User: The target is an acetyltransferase from Eubacteriales, possibly one domain of it. Its sequence is MMRIRKIVQIIQRFLIKKLRVLWQDKYKEIYPVYLRKIGVNIPNDYYENNMGYIDPSVHFDGSDYSLISIGKNTTISRDVLILTHDFSLAKGFQLIKAPIKNAHFLKPVIIGENCFIGARAVLLPGATIGNNCIVGAGSVVRGEVPSGSIVTGNPAKVVRETEEWANYHLNKQDYIQ
User: The binder is a 77-residue minibinder, and its starting sequence is DEERLERLREAILFGFQELDEQEDEFDDDDDDAPELADVMLSLVAAVDGFDSDDEDVESPEEAAQRFRDFLERRRRR

Co-folded model of the target and the binder:
Amino acid sequence: MMRIRKIVQIIQRFLIKKLRVLWQDKYKEIYPVYLRKIGVNIPNDYYENNMGYIDPSVHFDGSDYSLISIGKNTTISRDVLILTHDFSLAKGFQLIKAPIKNAHFLKPVIIGENCFIGARAVLLPGATIGNNCIVGAGSVVRGEVPSGSIVTGNPAKVVRETEEWANYHLNKQDYIQ
Amino acid sequence: DEERLERLREAILFGFQELDEQEDEFDDDDDDAPELADVMLSLVAAVDGFDSDDEDVESPEEAAQRFRDFLERRRRR
Repeated sequence: MMRIRKIVQIIQRFLIKKLRVLWQDKYKEIYPVYLRKIGVNIPNDYYENNMGYIDPSVHFDGSDYSLISIGKNTTISRDVLILTHDFSLAKGFQLIKAPIKNAHFLKPVIIGENCFIGARAVLLPGATIGNNCIVGAGSVVRGEVPSGSIVTGNPAKVVRETEEWANYHLNKQDYIQ
Repeated sequence: DEERLERLREAILFGFQELDEQEDEFDDDDDDAPELADVMLSLVAAVDGFDSDDEDVESPEEAAQRFRDFLERRRRR
């Protein structure tokens, strides 16, 4: 695509970030619609329970956004990287002198419903996160995260079940409203 | 001052939605590409300078109107 189209995209990102700060209700209304228009799989009822949020700093890798799915009521925090491309394979093929240029992985990233993706998490190509999952801040997800799991680390590993964790804090009453 | 914030909000929304609606109509071969870049950068500068009391600083709504005027001239070609 042309250089002017990239300039348009840069300016759109500047404006949407300002809109989020200055007019949050309108931001929440229009940003999922915009993401859907550019190809991200986001359901029309994304805010079914008036829950969920996608931070404007979230990075959507590549040019084929149809590889990315985000379920309703899911929160994706600031500076999360959603990666569908991985060109590291090209370096390996160069080492073994394979006659293949520009080899890369191209895999979907799927995020289920009612998830929380913590700040600066990295979702690698092929990451598949079920429903009701919590991904700890800074975690690197490489593969499948079963529904109802809390994961952390690099590689991200299950550290507890979401339901058990929620019940513990409900009973402990260490939260505010 | 509340009205000034509201005009800023509307200019930002206009700019974002218009670029979104016109996205497929822009390319580098277009004779209008330099003017498009200029009006878009003017909007960015006006939004970025919103807190200035400097009379010489273009308001976001003025910059948005120049963008609208550009689009109307372009459609007449």
User: Where do the two meet, and how does the binder hold on?

Model: The site is mostly helical and lies near the target's N-terminus. It offers a greasy strip (I4, I7, V8, I11, F14, L15, L19, L22), the aromatic W23 and Y34, and a scatter of positive charge (R3, R5, K18, K26, K37). The binder lays two helices on it. From helix 1, L8, I12, L13, F16 and L19 supply hydrophobic contact, while D20, E23 and D24 form salt bridges with the target's K37 and R5. In the loop, D28 pairs with the target's R3. From helix 2, L36, M40, V44 and V47 cover I4, I11, F14 and K18. Both the structures and the verdicts here are computed; nobody has measured binding. The starting design is the first baseline.

User: Trial 1 is E10F+L13R+D28E. Would this variant bind the target weaker than the baseline, or stronger?

Model: Weaker, most likely, and by a wide margin. In the baseline, E10 and L13 on helix 1 both touch the target's W23, and L13 also reaches K26. D28 forms a salt bridge with R3, and its side chain hydrogen-bonds to the backbone of I4. The model finds no dependable pose for the variant, so its new contacts can't be read. One likely problem is L13R, which puts a positive charge beside the target's K26, but the three substitutions aren't separated. The baseline stays.

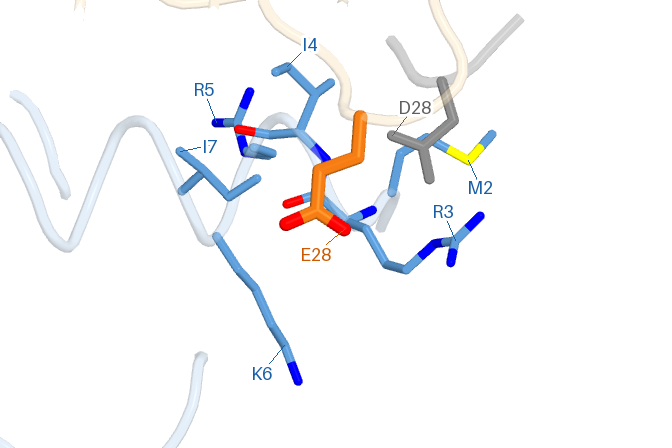
D28E near the target's R3 and I4, with the old side chain gray, the new one orange and the target blue; the variant is laid onto the earlier pose. Dashes in these pictures mark polar contacts in a single prediction; the text follows the consensus of the predictions, so the two can differ.

User: Trial 2 is L19G+D27E+D28N. In terms of binding, is it an improvement or a regression over the baseline?

Model: A regression, and a large one by prediction. L19 sits on helix 1 against the target's V8, I11 and Q12. In the loop, D27 only grazes I4, while D28 holds R3 and the backbone of I4. Again no reliable complex is predicted. Glycine has no side chain to cover V8 and I11, and asparagine has no charge to pair with R3, so either change could plausibly hurt. The trial can't say which matters more, and the baseline is unchanged.

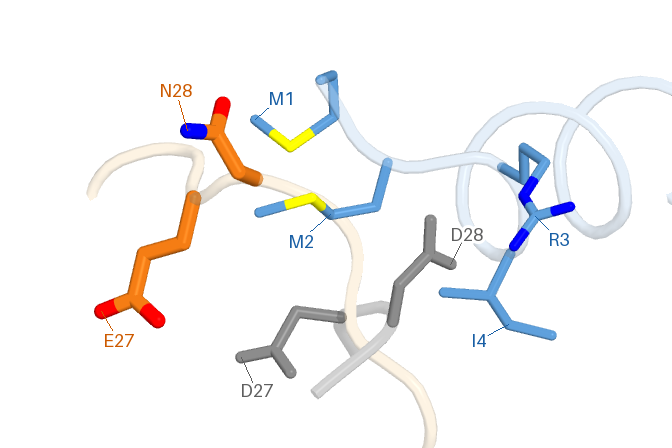
D28N and D27E beside the target's M2, R3 and I4, laid onto the earlier pose.

User: Trial 3 is R9L+F16H+L43G. What's the effect on binding?

Model: Negative, and strongly so in the prediction. On helix 1, R9 rests on the target's W23 and its side chain hydrogen-bonds to the backbone of L22. F16 has the broadest contact of the three, touching Q12, L15, I16, I30 and Y34. L43, on helix 2, only brushes L15. The variant's interface can't be modelled with confidence. Leucine's side chain can't replace the hydrogen bond from R9, and histidine is more polar than phenylalanine in a largely greasy spot. Both are candidate causes, neither proven, and the baseline stands.

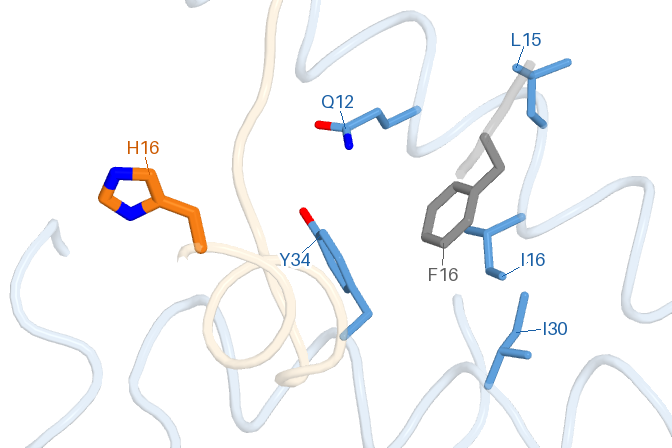
F16H among the target's Q12, L15, I16, I30 and Y34, laid onto the earlier pose.

User: Trial 4 is F16S+L36S+M40I. Any binding benefit?

Model: None. It's a predicted liability, and a heavy one. F16 has the same wide contact as before. On helix 2, L36 packs against the target's I4 and M40 against I11. With all three changed, the model no longer settles on a pose. Serine is small and polar, so F16S probably gives up much of the contact with L15, I16 and I30. L36S also removes a greasy side chain, though, and the trial doesn't divide the blame. The baseline is kept.

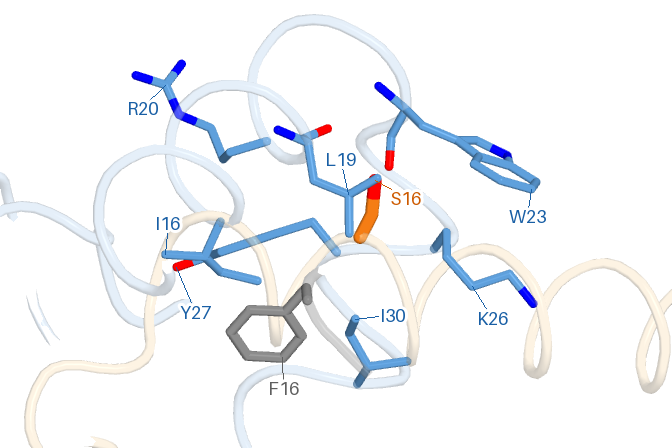
F16S near the target's I16, W23, K26 and I30, laid onto the earlier pose.

User: Trial 5 is V47I alone. Weaker than the baseline, or stronger?

Model: Weaker, most likely, though this is a plain loss rather than a collapse. V47 is on helix 2, against the target's F14 and K18, and I47 touches the same two residues. Elsewhere, I12 gains contact with K18, while the backbone hydrogen bond from D20 to K37 disappears. Those contacts don't clearly explain the result. The extra bulk may fit poorly, but that is a guess. The baseline remains.

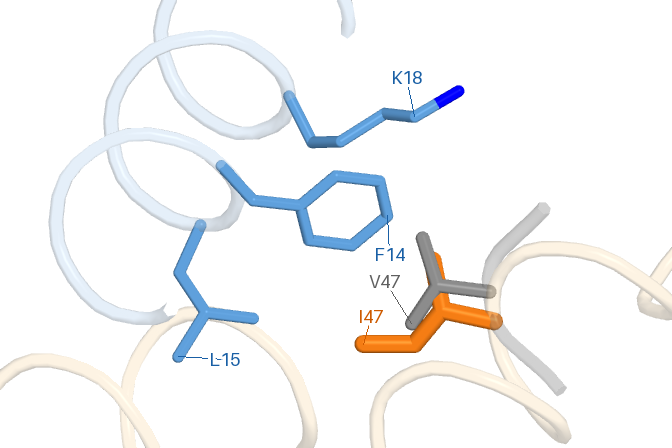
V47I against the target's F14, L15 and K18.

User: Trial 6 is F16V+V44I+V47Y. Improvement or regression?

Model: A regression, with a large predicted drop. F16 covers the target's Q12, L15, I16, I30 and Y34; V44 packs on I11 and F14; V47 packs on F14 and K18. No trustworthy pose emerges for the variant. Valine keeps position 16 greasy but is much smaller than phenylalanine, while tyrosine adds bulk and a polar group at 47. Either could contribute, and the trial doesn't isolate them. The baseline is not replaced.

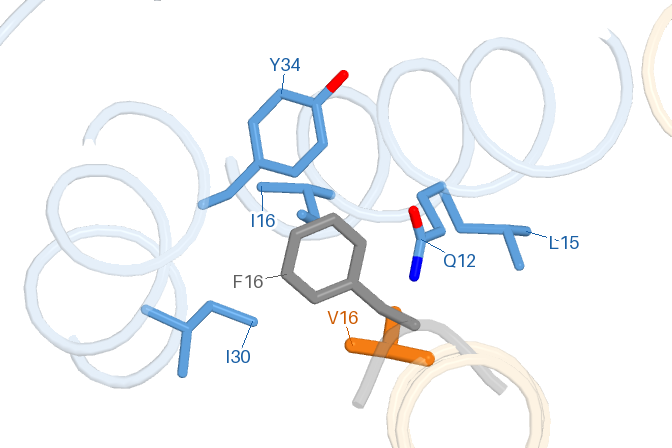
F16V among the target's Q12, L15, I16, I30 and Y34.

User: Trial 7 is L13I+E21I+D28E. The effect?

Model: Negative, again by a large predicted margin. L13 packs on the target's W23 and K26, E21 barely meets K37, and D28 holds R3 and the backbone of I4. The variant has no pose firm enough to read. L13I and D28E both preserve the general chemistry, so the contacts give no clear reason. E21I does remove a negative charge near K37, which may matter. The baseline carries on.

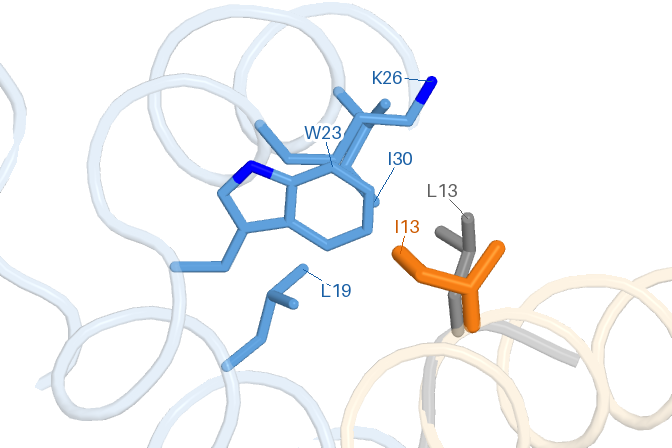
L13I near the target's L19, W23, K26 and I30.

User: Trial 8 is L8A+D20R+L36S. Any binding benefit?

Model: Yes, a predicted benefit, and this variant becomes the baseline. It isn't obvious from the old contacts: L8 packed on the target's L22, D20 formed a salt bridge with K37 and touched Y34, and L36 packed on I4. Now A8 has no steady contact, R20 merely lies against K37, and S36 hardly meets I4. Other binder residues take over some of that ground, with L5 reaching L22 and F26 reaching I4. That shift may compensate, but the contacts don't fully account for the gain, and the three substitutions can't be ranked.

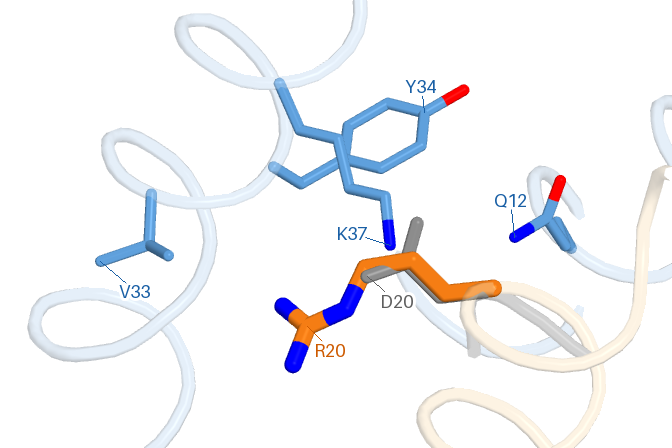
D20R near the target's Q12, Y34 and K37.

User: Trial 9 is A37L alone, on that new baseline. Weaker or stronger?

Model: Stronger, most likely, so L37 is carried forward. A37, on helix 2, only grazes the target's I4. L37 packs on both I4 and I7. A larger greasy side chain facing two isoleucines is a sensible reason for the predicted gain, and here a single substitution earns the credit. The surroundings shift too: E10 regains W23 and E23 picks up V8, while D48 loses a salt bridge with K18.

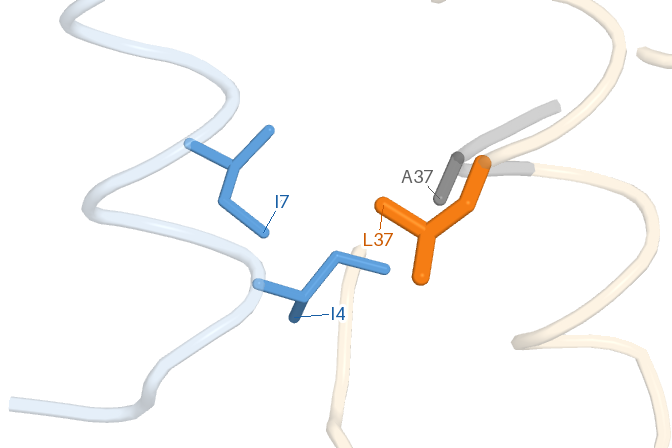
A37L facing the target's I4 and I7.

User: Trial 10 is L13V+S36P+L43R. Improvement or regression?

Model: A regression, and a severe one by prediction. In the current baseline L13 touches the target's W23, K26 and I30, while S36 and L43 make only slight contact with I4 and L15. The model can't place the variant confidently. Proline tends to disrupt helices, so S36P may disturb helix 2 itself. L13V also trims a greasy contact and L43R adds charge near L15, so the cause stays open. The baseline holds.

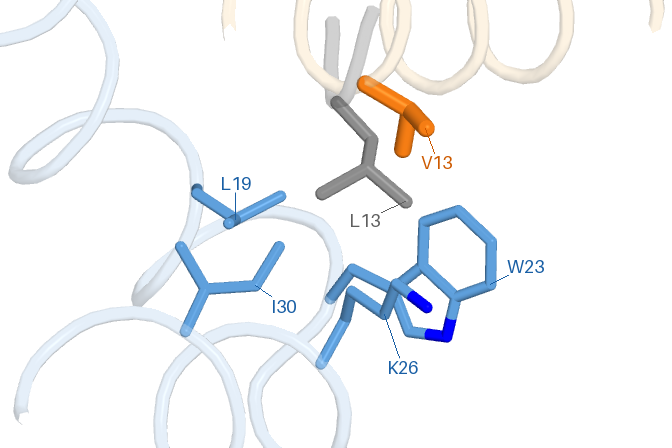
L13V near the target's L19, W23, K26 and I30.

User: Trial 11 is F16H alone. The effect?

Model: Negative, and the predicted loss is large. F16 still packs on the target's Q12, L15, I16, I30 and Y34, and with histidine there the model finds no convincing pose. Since nothing else changes, the loss belongs to this substitution. Histidine's greater polarity probably suits L15, I16 and I30 poorly. The baseline keeps F16.

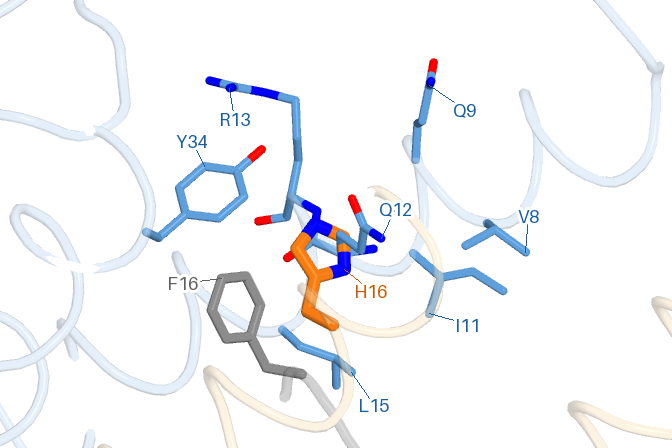
F16H near the target's Q12, L15 and Y34, laid onto the earlier pose.

User: Trial 12 is F16L+R20I+D51E. Any binding benefit?

Model: Yes, a predicted benefit, and all three substitutions enter the baseline. L16 keeps the target's Q12, L15 and I16 but gives up I30 and Y34. R20 touched only Y34, whereas I20 packs on Q12, Y34 and K37. On helix 2, D51 had no steady contact, and E51 now forms a salt bridge with K18. The opposite charges of E51 and K18 offer one plausible reason, and the wider contact of I20 another. The trial doesn't separate them, or show that F16L helps by itself.

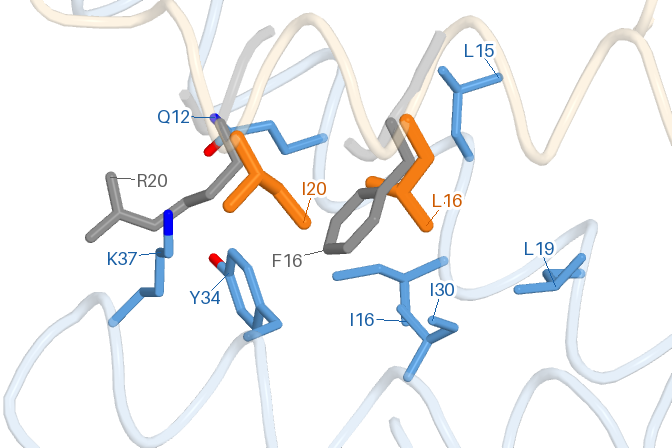
F16L and R20I near the target's Q12, L15, I16, Y34 and K37.

User: Trial 13 is L19F+M40F+F50M. Weaker than the baseline, or stronger?

Model: Weaker, most likely, and by a lot. L19 packs on the target's V8 and I11, and its backbone hydrogen-bonds to Q12. M40 also covers V8 and I11, and F50 packs on L22. The variant yields no dependable pose. All three replacements are hydrophobic, so lost greasiness is not the issue. Two bulky rings near V8 and I11 may crowd the site, but that is only an inference. The baseline stays put.

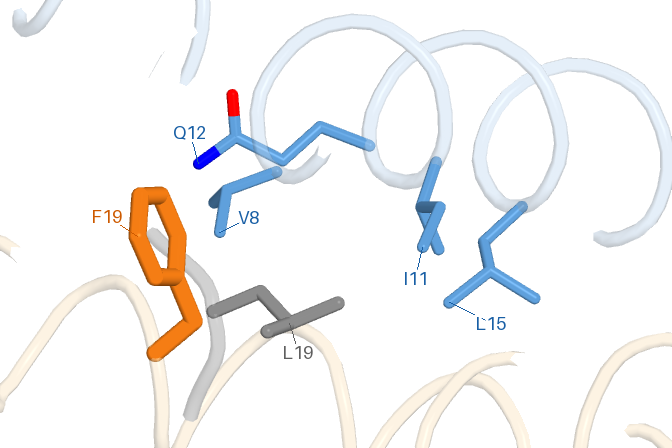
L19F near the target's V8, I11, Q12 and L15, laid onto the earlier pose.

User: Trial 14 is I12A+E23D+L43F. Improvement or regression?

Model: A regression, predicted as plain rather than drastic. I12 packs on the target's L15 and L19, but A12 scarcely reaches them. E23 packs on V8 and Q9 and hydrogen-bonds to Q9 and Q12, while the shorter D23 has only faint contacts. F43 does gain L15, where L43 only brushed it. Less reach at 12 and 23 probably outweighs that gain, though the shares are unknown. The baseline is retained.

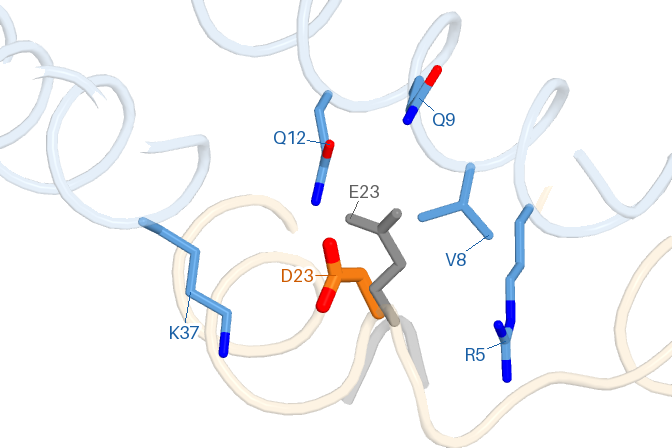
E23D near the target's R5, V8, Q9 and Q12.

User: Trial 15 is E23T+D28Y+L37W. The effect?

Model: Negative, with a large predicted loss. T23 keeps a hydrogen bond to the target's Q12 but loses V8 and Q9. D28 had packed on M2, R3 and I4 and hydrogen-bonded to the backbones of R3 and I4; Y28 just skims M1. W37 still packs on I4 and I7, as L37 did. The lost loop contacts are a likely contributor, but the substitutions came together. The baseline is unchanged.

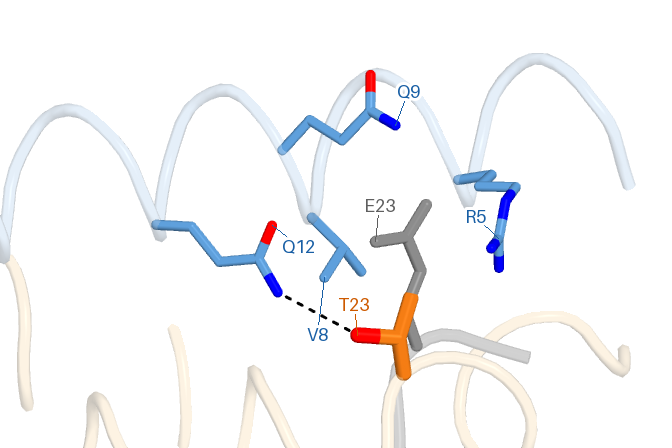
E23T near the target's R5, V8, Q9 and Q12.

User: Which design is the overall best, and what does this target want from a binder?

Model: The best is the trial 12 variant, predicted to bind far better than the start. It carries L8A, F16L, D20I, L36S, A37L and D51E, and its sequence is DEERLERAREAILFGLQELIEQEDEFDDDDDDAPESLDVMLSLVAAVDGFESDDEDVESPEEAAQRFRDFLERRRRR

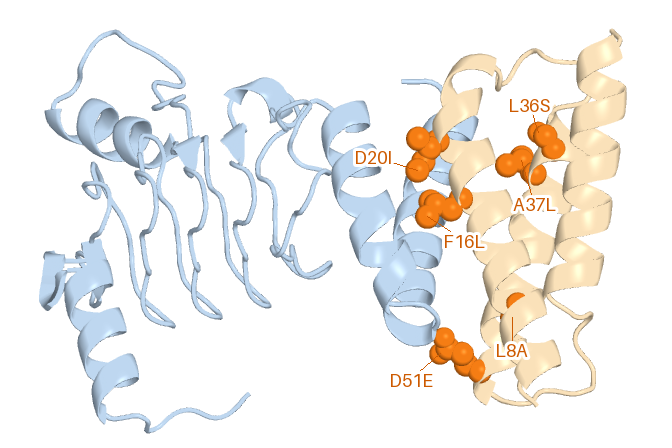
The whole final complex, with the target pale blue, the binder pale orange and the changed side chains as orange spheres.

Model: The predictions favor a greasy core on both helices. On helix 1, I12, L13, L16 and L19 meet the target's L15, L19, W23 and V8, and I20 adds contact with Y34 and K37. On helix 2, L37, M40, V44 and V47 cover the strip from I4 to F14, and F50 reaches L22.

The firmest lessons come from single substitutions: leucine beats alanine at 37, histidine fails in place of F16, and V47 is better left as valine than made isoleucine. Position 16 seems to want a large hydrophobic side chain. Phenylalanine and leucine both appear in favored designs, while serine and valine appear only in failed combinations.

Around that core, polar residues matter. R9 holds the backbone of L22, E23 holds Q9 and Q12, D28 holds the backbones of R3 and I4, and E51 pairs with K18. Every variant that changes D28 or L13 does worse, but always alongside other substitutions, so keeping both is prudent rather than proven. Acidic residues suit the target's lysines and arginines in general, yet position 20 shows that a salt bridge isn't always needed: the favored designs replace D20, though never alone.

What the predictions advise against is polar or shrunken side chains in the core, extra bulk where the fit already works, and changes to the D28 loop without a test of each one by itself.